The target, a toxin from Sphingomonadales (possibly a single domain of it): MRLELSRKAKADLDDIRDYSVQRFGEARAILYLDPIEQAFRRILQFPESGASRSDLSTELRSISVGRHRLYYRVYAERVRIVRILHHAMEIERHL

The starting antibody Fv, with its heavy and light variable domains: VH: QVQLVQSGAEVKKPGASVKVSCKASGYLDVGELINWMRQAPGQGLEWMGWIPPLIRLTTYADKFQGRVTFTLDTSISTAYMELSRLRSDDTAVYYCARQVKVLDNTPFDYWGQGTLVTVSS VL: DVVMTQSPLSLPVTLGQPASISCRSSQSLLFDGRFDALHWYLQKPGQSPQLLIYLVSNRASGVPDRFSGSGSGTDFTLKISRVEAEDVGVYYCMQSVEYPDTFGQGTKLEIK

Predicted starting complex, target first:
């Protein structure tokens, strides 16, 4: 089982990194990205543990990490991270 | 100025493995990605994948999945690409390149000098 | 995968004359509704590739203003207003809208 990022999820991660560097400095940004890395490891270990989000899209799952939510899909030999969105960006609407 | 210095040329037999190193001058910033490309003689460029220094997440092109491994030793600012079960069509120059974190989706602004890997029976 | 198609594949040019290279993608390169993720590289003889233009039209540091890029969606163009001897090499377009990142086949620019 391998993990891959969509290009949009990679862009989401870059935005989180840039925000963390701006707010806390480059040396401390690692501390704010560690929870996301740990979540990736947990998803690989337990791919179907995230909440089903078929209300948003077919076979989509999500897991909360701090103030963010990881959206992903599980395939036969891989997990694809679809988006990494701040909770405030999701709370009011699904469409 | 960033410089990427790669290990020297290698000659391998089919079925062997090769490990190419890519050393960055100075410290790799937290958001920089090391990408790997290859170019067969007289042919175009092919992207193989990347490894970030901050998160030990790697992305490989599907074509190389199961045969390629990227690793990173941040203490010496050196990235590695290992390709196993070599075949003659793996003969190519292998490049590492840095992806700049400042510009969204700005790809590879600094390239290593290339490492020729020749696979011959 | 996104297929990138360059035209022409061979481009002989007289010194001082303009040159134009076309790049077409199998799908829109508009990333997340924000910008077209299309880049140009030059590989001079015996050298590593170097970034020439990023995000369609932005010249990389040190690139002369005789190089320009344009286009949107699926059709993109690199132009050289006056070809110089140092411009000889292979030009590649590359997309970064979707993994795997993919390159065009290359356009070999030669002096007639």
């Amino acid at each position: 089982m391998r993990l891959e990022l969509s290009r949009k999820a990679k862009a989401d991660l870059d935005d989180i990194r840039d925000y963390s560097v701006q707010r806390f400095g480059e040396a401390r940004a690692i501390l704010y990205l560690d929870p996301i890395e740990q979540a990736f490891r947990r998803i690989l270990q337990f791919p179907e543990s995230g909440a089903s989000r078929s209300d948003l899209s077919t076979e989509l799952r999500s897991i909360s990490v701090g103030r963010h939510r990881l959206y992903y899909r599980v395939y036969a030999e891989r997990v694809r991270i679809v988006r990494i969105l701040h909770h405030a960006m999701e709370i009011e609407r699904h469409l | 100025q960033v410089q990427l210095v790669q290990s020297g040329a290698e000659v391998k037999k089919p079925g062997a493995s090769v490990k190419v190193s890519c050393k960055a001058s100075g410290y790799l910033d937290v958001g920089e990605l090391i990408n790997w490309m290859r170019q067969a003689p007289g042919q175009g460029l092919e992207w193989m994948g990347w490894i970030p220094p901050l998160i030990r997440l790697t992305t490989y092109a599907d074509k190389f999945q199961g045969r390629v491994t990227f690793t990173l030793d941040t203490s010496i600012s050196t990235a590695y690409m290992e390709l196993s079960r070599l075949r003659s069509d793996d003969t190519a120059v292998y490049y590492c390149a840095r992806q700049v974190k400042v510009l969204d989706n700005t790809p590879f602004d600094y390239w290593g000098q290339g490492t020729l890997v020749t696979v011959s029976s | 995968d996104v297929v990138m198609t360059q035209s022409p594949l061979s481009l002989p040019v007289t010194l001082g004359q303009p040159a134009s290279i076309s790049c077409r993608s199998s799908q829109s390169l508009l990333f997340d509704g924000r910008f077209d993720a299309l880049h140009w590289y030059l590989q001079k003889p015996g050298q590593s590739p170097q970034l020439l233009i990023y995000l369609v039209s932005n010249r990389a540091s040190g690139v002369p203003d005789r190089f320009s890029g344009s286009g949107s969606g699926t059709d993109f163009t690199l132009k050289i207003s006056r070809v110089e001897a140092e411009d000889v090499g292979v030009y590649y377009c590359m997309q970064s809208v979707e993994y795997p990142d993919t390159f065009g086949q290359g356009t070999k620019l030669e002096i007639k």

The site lay mainly on two helical stretches of the target, Arg7 to Val21 and Glu26 to Phe40, with nearby strand residues such as Leu5. It mixed charged side chains with hydrophobic ones. Numbering is sequential along each chain, without an antibody scheme. All structures and binding effects here are model predictions, not experimental results.

## Trial 1: heavy P52F

Heavy P52F made the antibody more likely to bind, by the model. The starting design could not be placed reliably on the target, whereas this one settled with Phe52, in CDR-H2, against target Leu13. The aromatic ring probably supplied useful hydrophobic surface, though removing proline may also have freed the loop. This became the current lead.

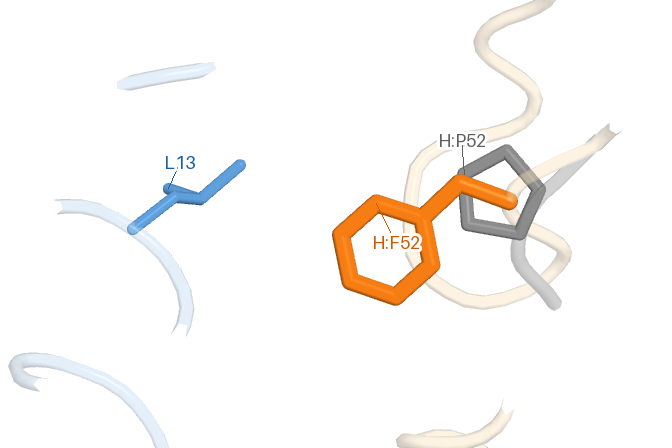
Heavy P52F beside target Leu13, with the old side chain gray, the new one orange and the target blue. Here and below, any dashes link polar atoms that lie close in one sampled model; the text counts only contacts that most of the models share.

## Trial 2: light Y99R

With light Y99R, the model found binding far less likely. Tyr99 in CDR-L3 had rested against target Ser6, Arg7 and Lys10 and hydrogen-bonded to Arg7; the variant had no dependable placement. Arginine removed the ring and brought positive charge to an already positive patch, and either could have hurt.

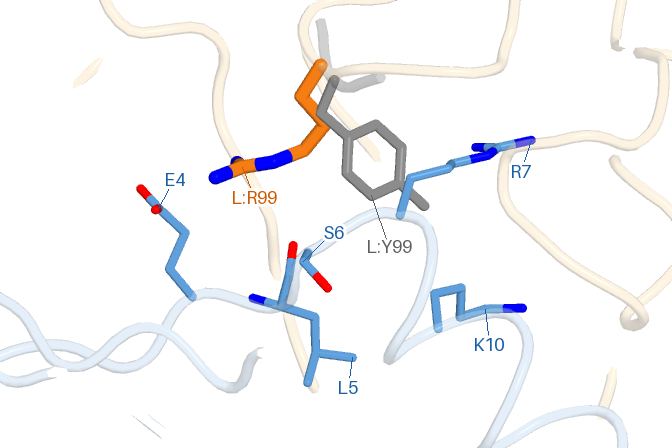
Light Y99R laid onto the earlier pose, with target Glu4, Leu5, Ser6, Arg7 and Lys10.

## Trial 3: light S96G

Light S96G left the predicted chance of binding about the same. This CDR-L3 position hydrogen-bonded to target Arg7 through its backbone, which glycine did too. The current lead kept serine.

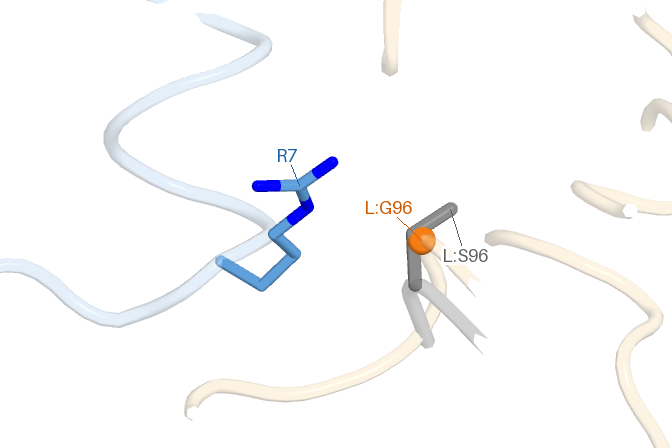
Light S96G beside target Arg7.

## Trial 4: heavy V30D

Heavy V30D was far less likely to bind, by the model. Val30 in CDR-H1 had only grazed target Arg17 and Ile30, yet with aspartate no convincing complex formed. Such faint contacts did not explain so large a loss.

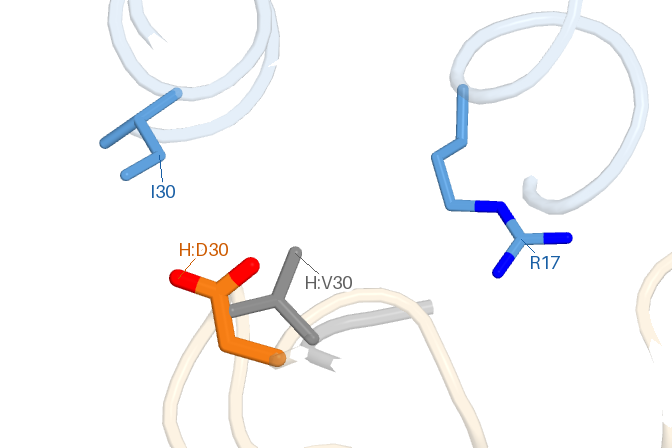
Heavy V30D with target Arg17 and Ile30.

## Trial 5: heavy K101L and light Y99F

Together, heavy K101L and light Y99F made predicted binding far less likely and left the antibody's placement uncertain. Heavy Lys101 in CDR-H3 had made no consistent target contact. Phenylalanine preserved the ring of light Tyr99 but lacked its hydroxyl, so losing the hydrogen bond to target Arg7 was a plausible cause. The heavy change could also have contributed.

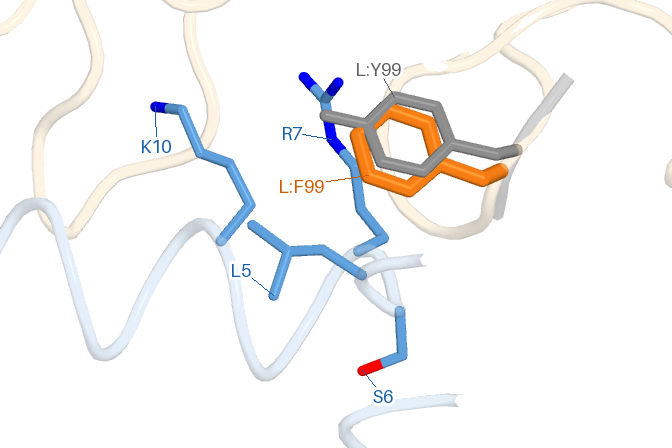
Light Y99F laid onto the earlier pose, with target Leu5, Ser6, Arg7 and Lys10.

## Trial 6: light D101E

The model judged light D101E far less likely to bind. Asp101 in CDR-L3 had formed a salt bridge with target Arg7, and the glutamate variant could not be positioned with confidence. The charge was unchanged, which suggests that even one extra methylene spoiled the fit.

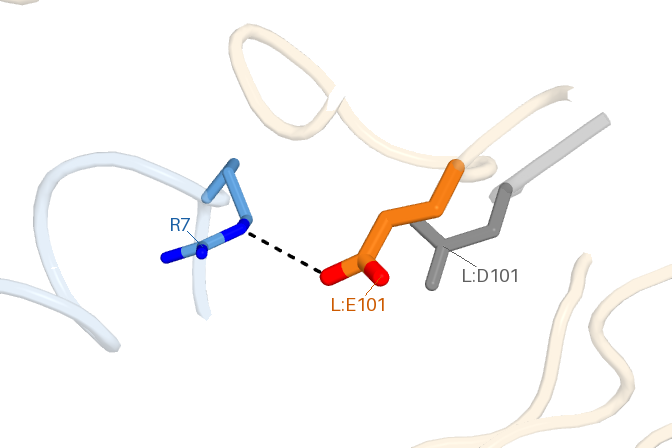
Light D101E beside target Arg7.

## Trial 7: heavy N105G and light Y99G

Pairing heavy N105G with light Y99G made binding far less likely in the model. Heavy Asn105 in CDR-H3 had only brushed target Arg7 and Ala11, while light Tyr99 had provided both packing and a hydrogen bond. No reliable arrangement remained. Losing tyrosine fitted the earlier results, but the glycines may also have loosened either loop.

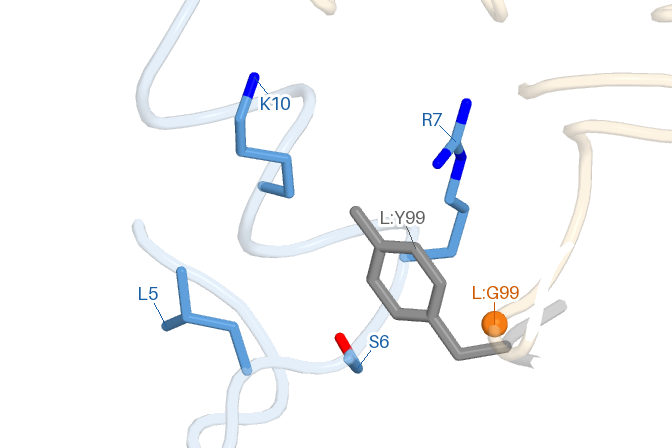
Light Y99G laid onto the earlier pose, with target Leu5, Ser6, Arg7 and Lys10.

## Trial 8: heavy L33D

Heavy L33D made the design far more likely to bind, by the model. Leu33 in CDR-H1 had simply leaned on target Lys10, whereas aspartate formed salt bridges with both Lys10 and Arg17. Matching these positive charges apparently outweighed sitting near the negative target Asp14.

Elsewhere, heavy Phe52 and Ile55 gained packing against target Lys10 and Leu33, respectively, and heavy Lys101 formed a salt bridge with target Asp18. Heavy Trp50 lost contact with target Leu5. The current lead now carried P52F and L33D.

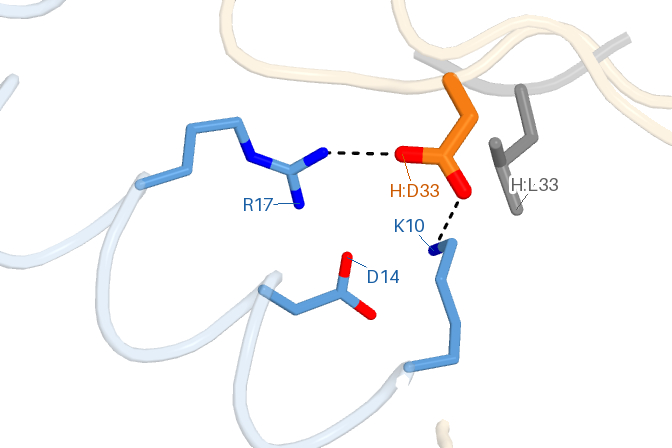
Heavy L33D among target Lys10, Asp14 and Arg17.

## Trial 9: light S96Y

Light S96Y was predicted to be about as likely to bind as the current lead, and was not kept. Tyrosine hydrogen-bonded to target Arg7 and lay against it, where serine had offered a backbone bond. Heavy Leu54 gained contact with target Ala29, while heavy Phe52 lost target Lys10. There seemed to be room for a ring, but little reward.

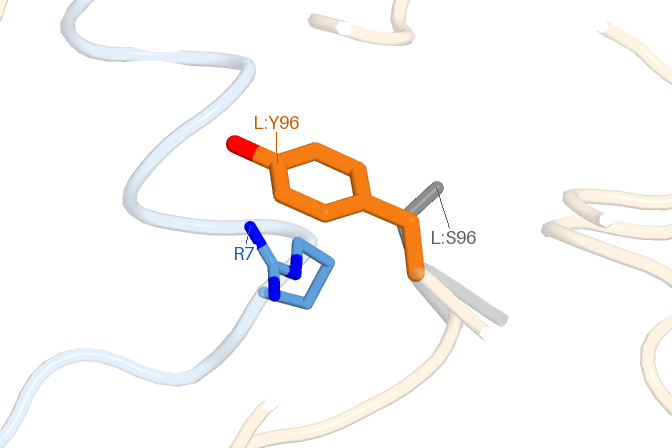
Light S96Y beside target Arg7.

## Trial 10: light F31Q

After light F31Q, the modelled likelihood of binding hardly moved. Phe31 in CDR-L1 had covered target Arg7, Lys8 and Ala11; glutamine only skimmed Arg7. Shifts elsewhere, including a new hydrogen bond from heavy Gln99 to target Lys10, may have compensated. Phenylalanine stayed.

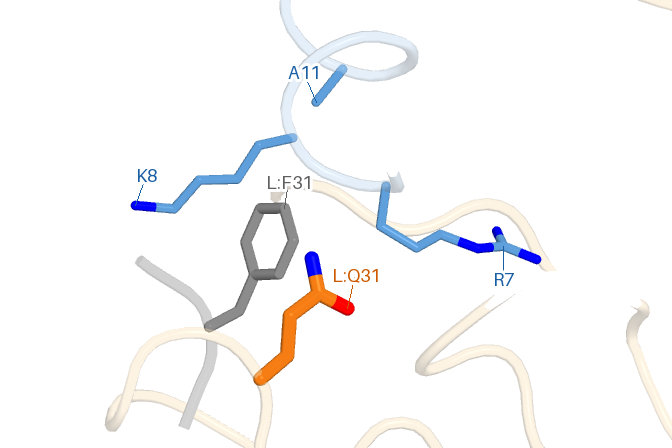
Light F31Q with target Arg7, Lys8 and Ala11.

## Trial 11: heavy D29G and L57Y

Heavy D29G with heavy L57Y was less likely to bind, according to the model. Glycine removed a CDR-H1 negative charge near target Glu26. Tyr57 in CDR-H2 retained leucine's packing with target Leu5 and Phe40, and also reached Leu3, hydrogen-bonding to its backbone. Heavy Trp50 regained target Leu5, but heavy Gly31 lost its backbone hydrogen bond to target Arg17. That loss may have outweighed the added contacts, though neither change could be blamed alone. Both were dropped.

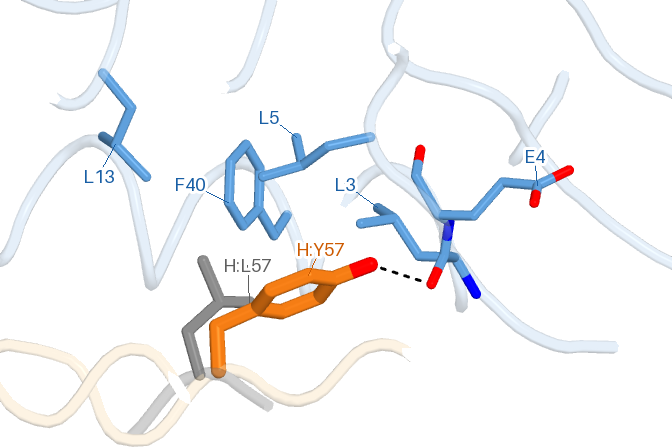
Heavy L57Y with target Leu3, Glu4, Leu5, Leu13 and Phe40.

## Trial 12: heavy D29F and E32K

Heavy D29F with heavy E32K was more likely to bind, according to the model. Asp29 had sat near the like-charged target Glu26, while Phe29 made no lasting target contact. Heavy position 32 only grazed target Arg17, before and after. A less negative CDR-H1 may have better suited the target's nearby acids, but the changes were not tested separately.

Heavy Leu54, Lys101 and Asp104 gained packing with target Ala29, Asp14 and Ala11, respectively. Heavy Phe52 lost target Lys10, and heavy Lys101 lost its salt bridge to target Asp18. Both changes joined the current lead.

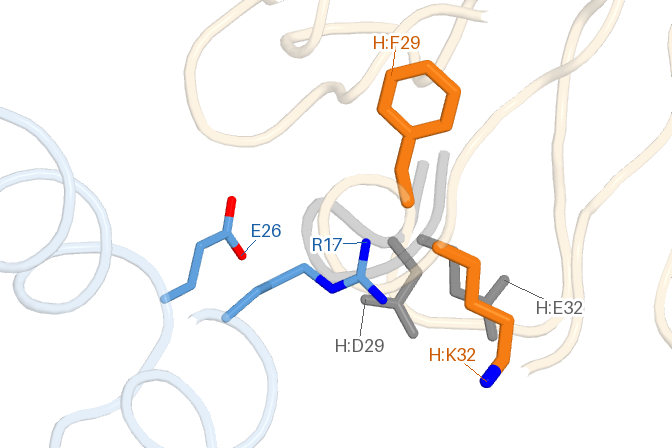
Heavy D29F and E32K with target Arg17 and Glu26.

## Trial 13: light S96G

On this new background, light S96G again made predicted binding neither more nor less likely. The backbone hydrogen bond to target Arg7 survived, so the side chain still appeared dispensable. Serine remained.

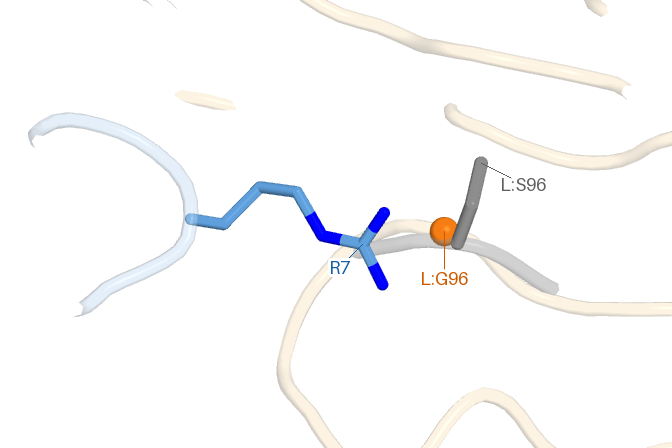
Light S96G next to target Arg7.

## Trial 14: light F31Q

Repeating light F31Q left the design about as likely to bind, by the model. Packing against target Arg7 and Lys8 dwindled to a faint touch on Arg7, while heavy Lys101 picked up target Ala11. The ring seemed less important than its contacts implied, but the current lead was unchanged.

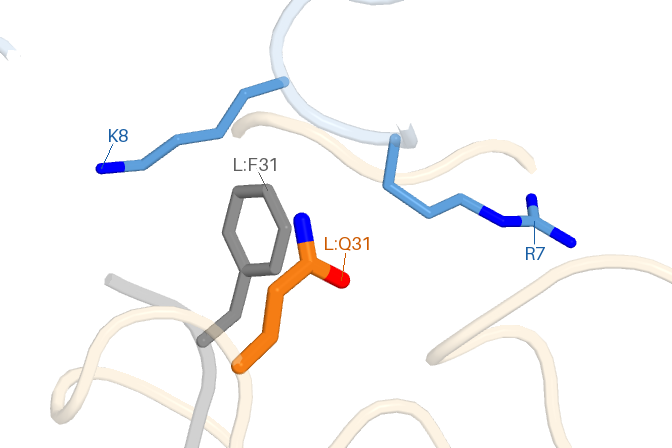
Light F31Q with target Arg7 and Lys8.

## Trial 15: heavy L28R and L54I

The model saw little difference in the chance of binding with heavy L28R and L54I, and neither was kept. Position 28 in CDR-H1 remained at the fringe of target Val21 and Glu26. In CDR-H2, isoleucine nestled against target Arg17, Ala29, Ile30 and Leu33, just as the similarly hydrophobic leucine had. Heavy Thr106 gained a hydrogen bond to target Arg7, and heavy Phe52 lost target Leu33.

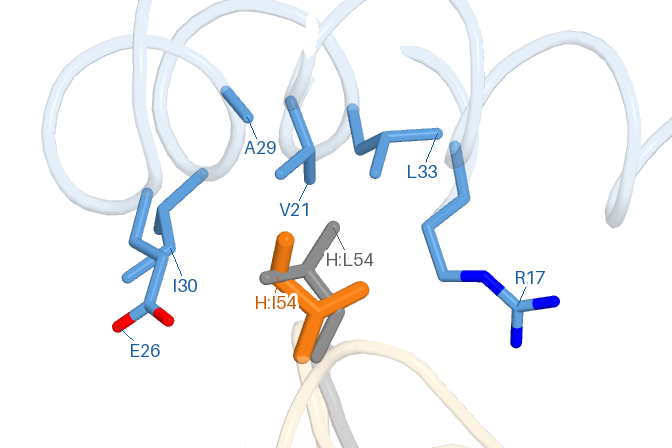
Heavy L54I with target Arg17, Val21, Glu26, Ala29, Ile30 and Leu33.

## Trial 16: light D32Q

Light D32Q was about equally likely to bind in the model. Glutamine preserved this CDR-L1 position's packing against target Lys8 but gave up the salt bridge. Either that charge pair was worth little, or a new hydrogen bond from heavy Thr106 to target Arg7 offset it. Aspartate stayed.

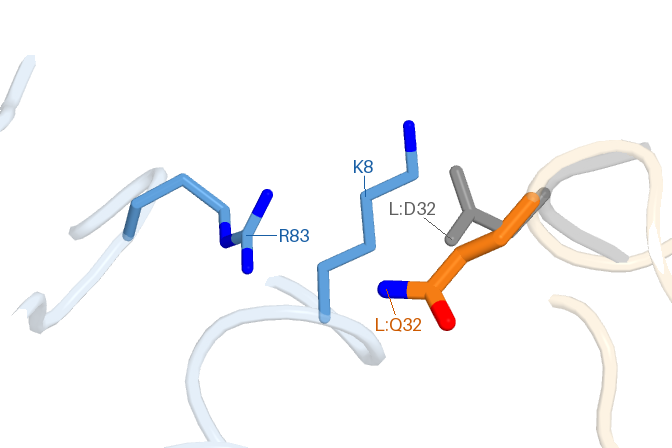
Light D32Q with target Lys8 and Arg83.

## Trial 17: heavy G31L

With heavy G31L, the predicted likelihood of binding held roughly steady. Leucine kept the CDR-H1 backbone hydrogen bond to target Arg17 and added packing against Val21. The extra hydrophobic contact brought no evident benefit, and the current lead retained glycine.

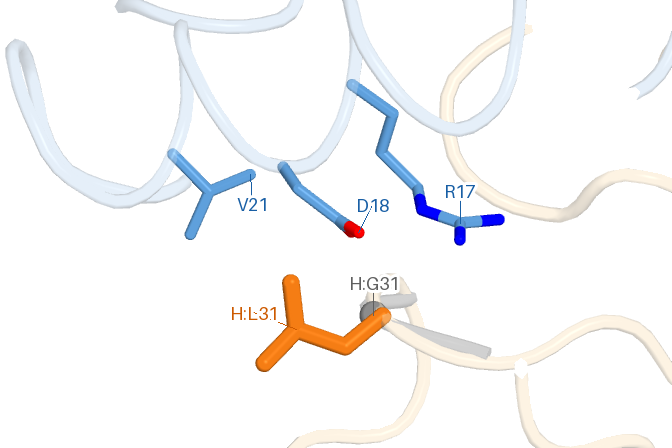
Heavy G31L with target Arg17, Asp18 and Val21.

## Trial 18: heavy Q99D

Heavy Q99D left binding about as likely as before, by the model, and was not adopted. Gln99 in CDR-H3 had lightly touched target Arg7 and Lys10; aspartate only brushed Lys10. It formed no salt bridge, suggesting that an acid needed more than a positive neighbourhood to help.

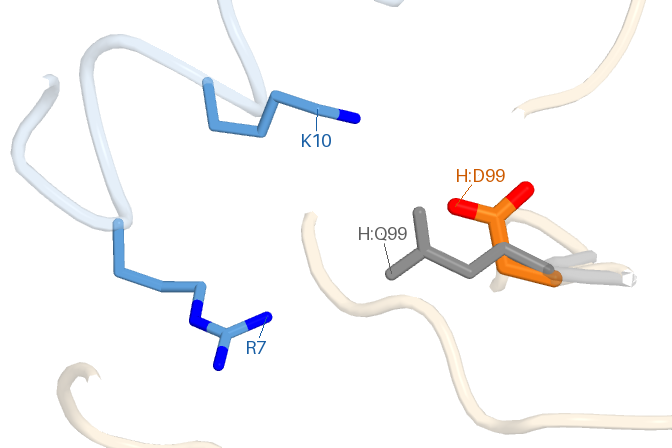
Heavy Q99D with target Arg7 and Lys10.

## What this target wants

The best design carried heavy D29F, E32K, L33D and P52F, and was far more likely to bind than the start, by the model: VH: QVQLVQSGAEVKKPGASVKVSCKASGYLFVGKDINWMRQAPGQGLEWMGWIFPLIRLTTYADKFQGRVTFTLDTSISTAYMELSRLRSDDTAVYYCARQVKVLDNTPFDYWGQGTLVTVSS VL: DVVMTQSPLSLPVTLGQPASISCRSSQSLLFDGRFDALHWYLQKPGQSPQLLIYLVSNRASGVPDRFSGSGSGTDFTLKISRVEAEDVGVYYCMQSVEYPDTFGQGTKLEIK

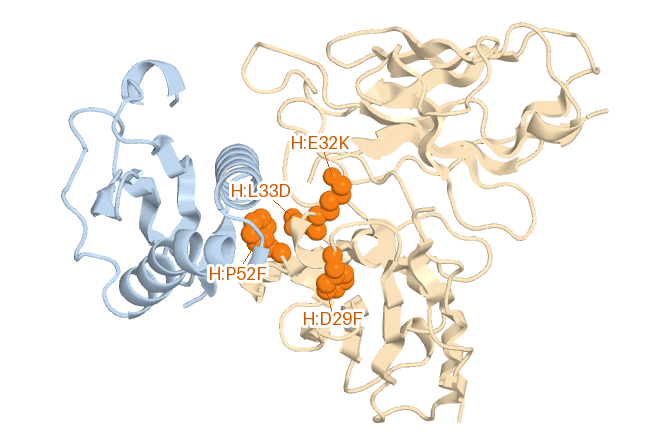
The final complex, with the target pale blue, the antibody pale orange and side chains that differ from the start as orange spheres.

The predictions favored well-placed acids facing the target's basic helix. In the confidently modelled final interface, heavy Asp33 paired with target Lys10 and Arg17, and light Asp101 with target Arg7. Aromatic rings lay alongside: light Tyr99 against target Arg7 and Lys10, and heavy Trp50 against target Lys10. Further salt bridges, never tested alone, joined heavy Asp62 to target Arg2 and Arg78, and heavy Lys101 to target Asp15.

They also favored a hydrophobic CDR-H2. Heavy Phe52 covered target Leu13, Arg17 and Leu33, and either leucine or isoleucine served at heavy 54. Heavy Ile55 met target Leu33 and Glu37, while heavy Leu57 met target Leu5 and Phe40. In CDR-H1, Phe29 and Lys32 together were preferred over the original acids. Side-chain identity mattered less at heavy 31 and light 96, which could bond through the backbone, and light 31 and 32 each accepted glutamine.

The predictions argued against aspartate at heavy 30, lengthening light Asp101, and combining heavy Gly29 with Tyr57. They also disfavored every variant that replaced light Tyr99, though only arginine was tried there on its own.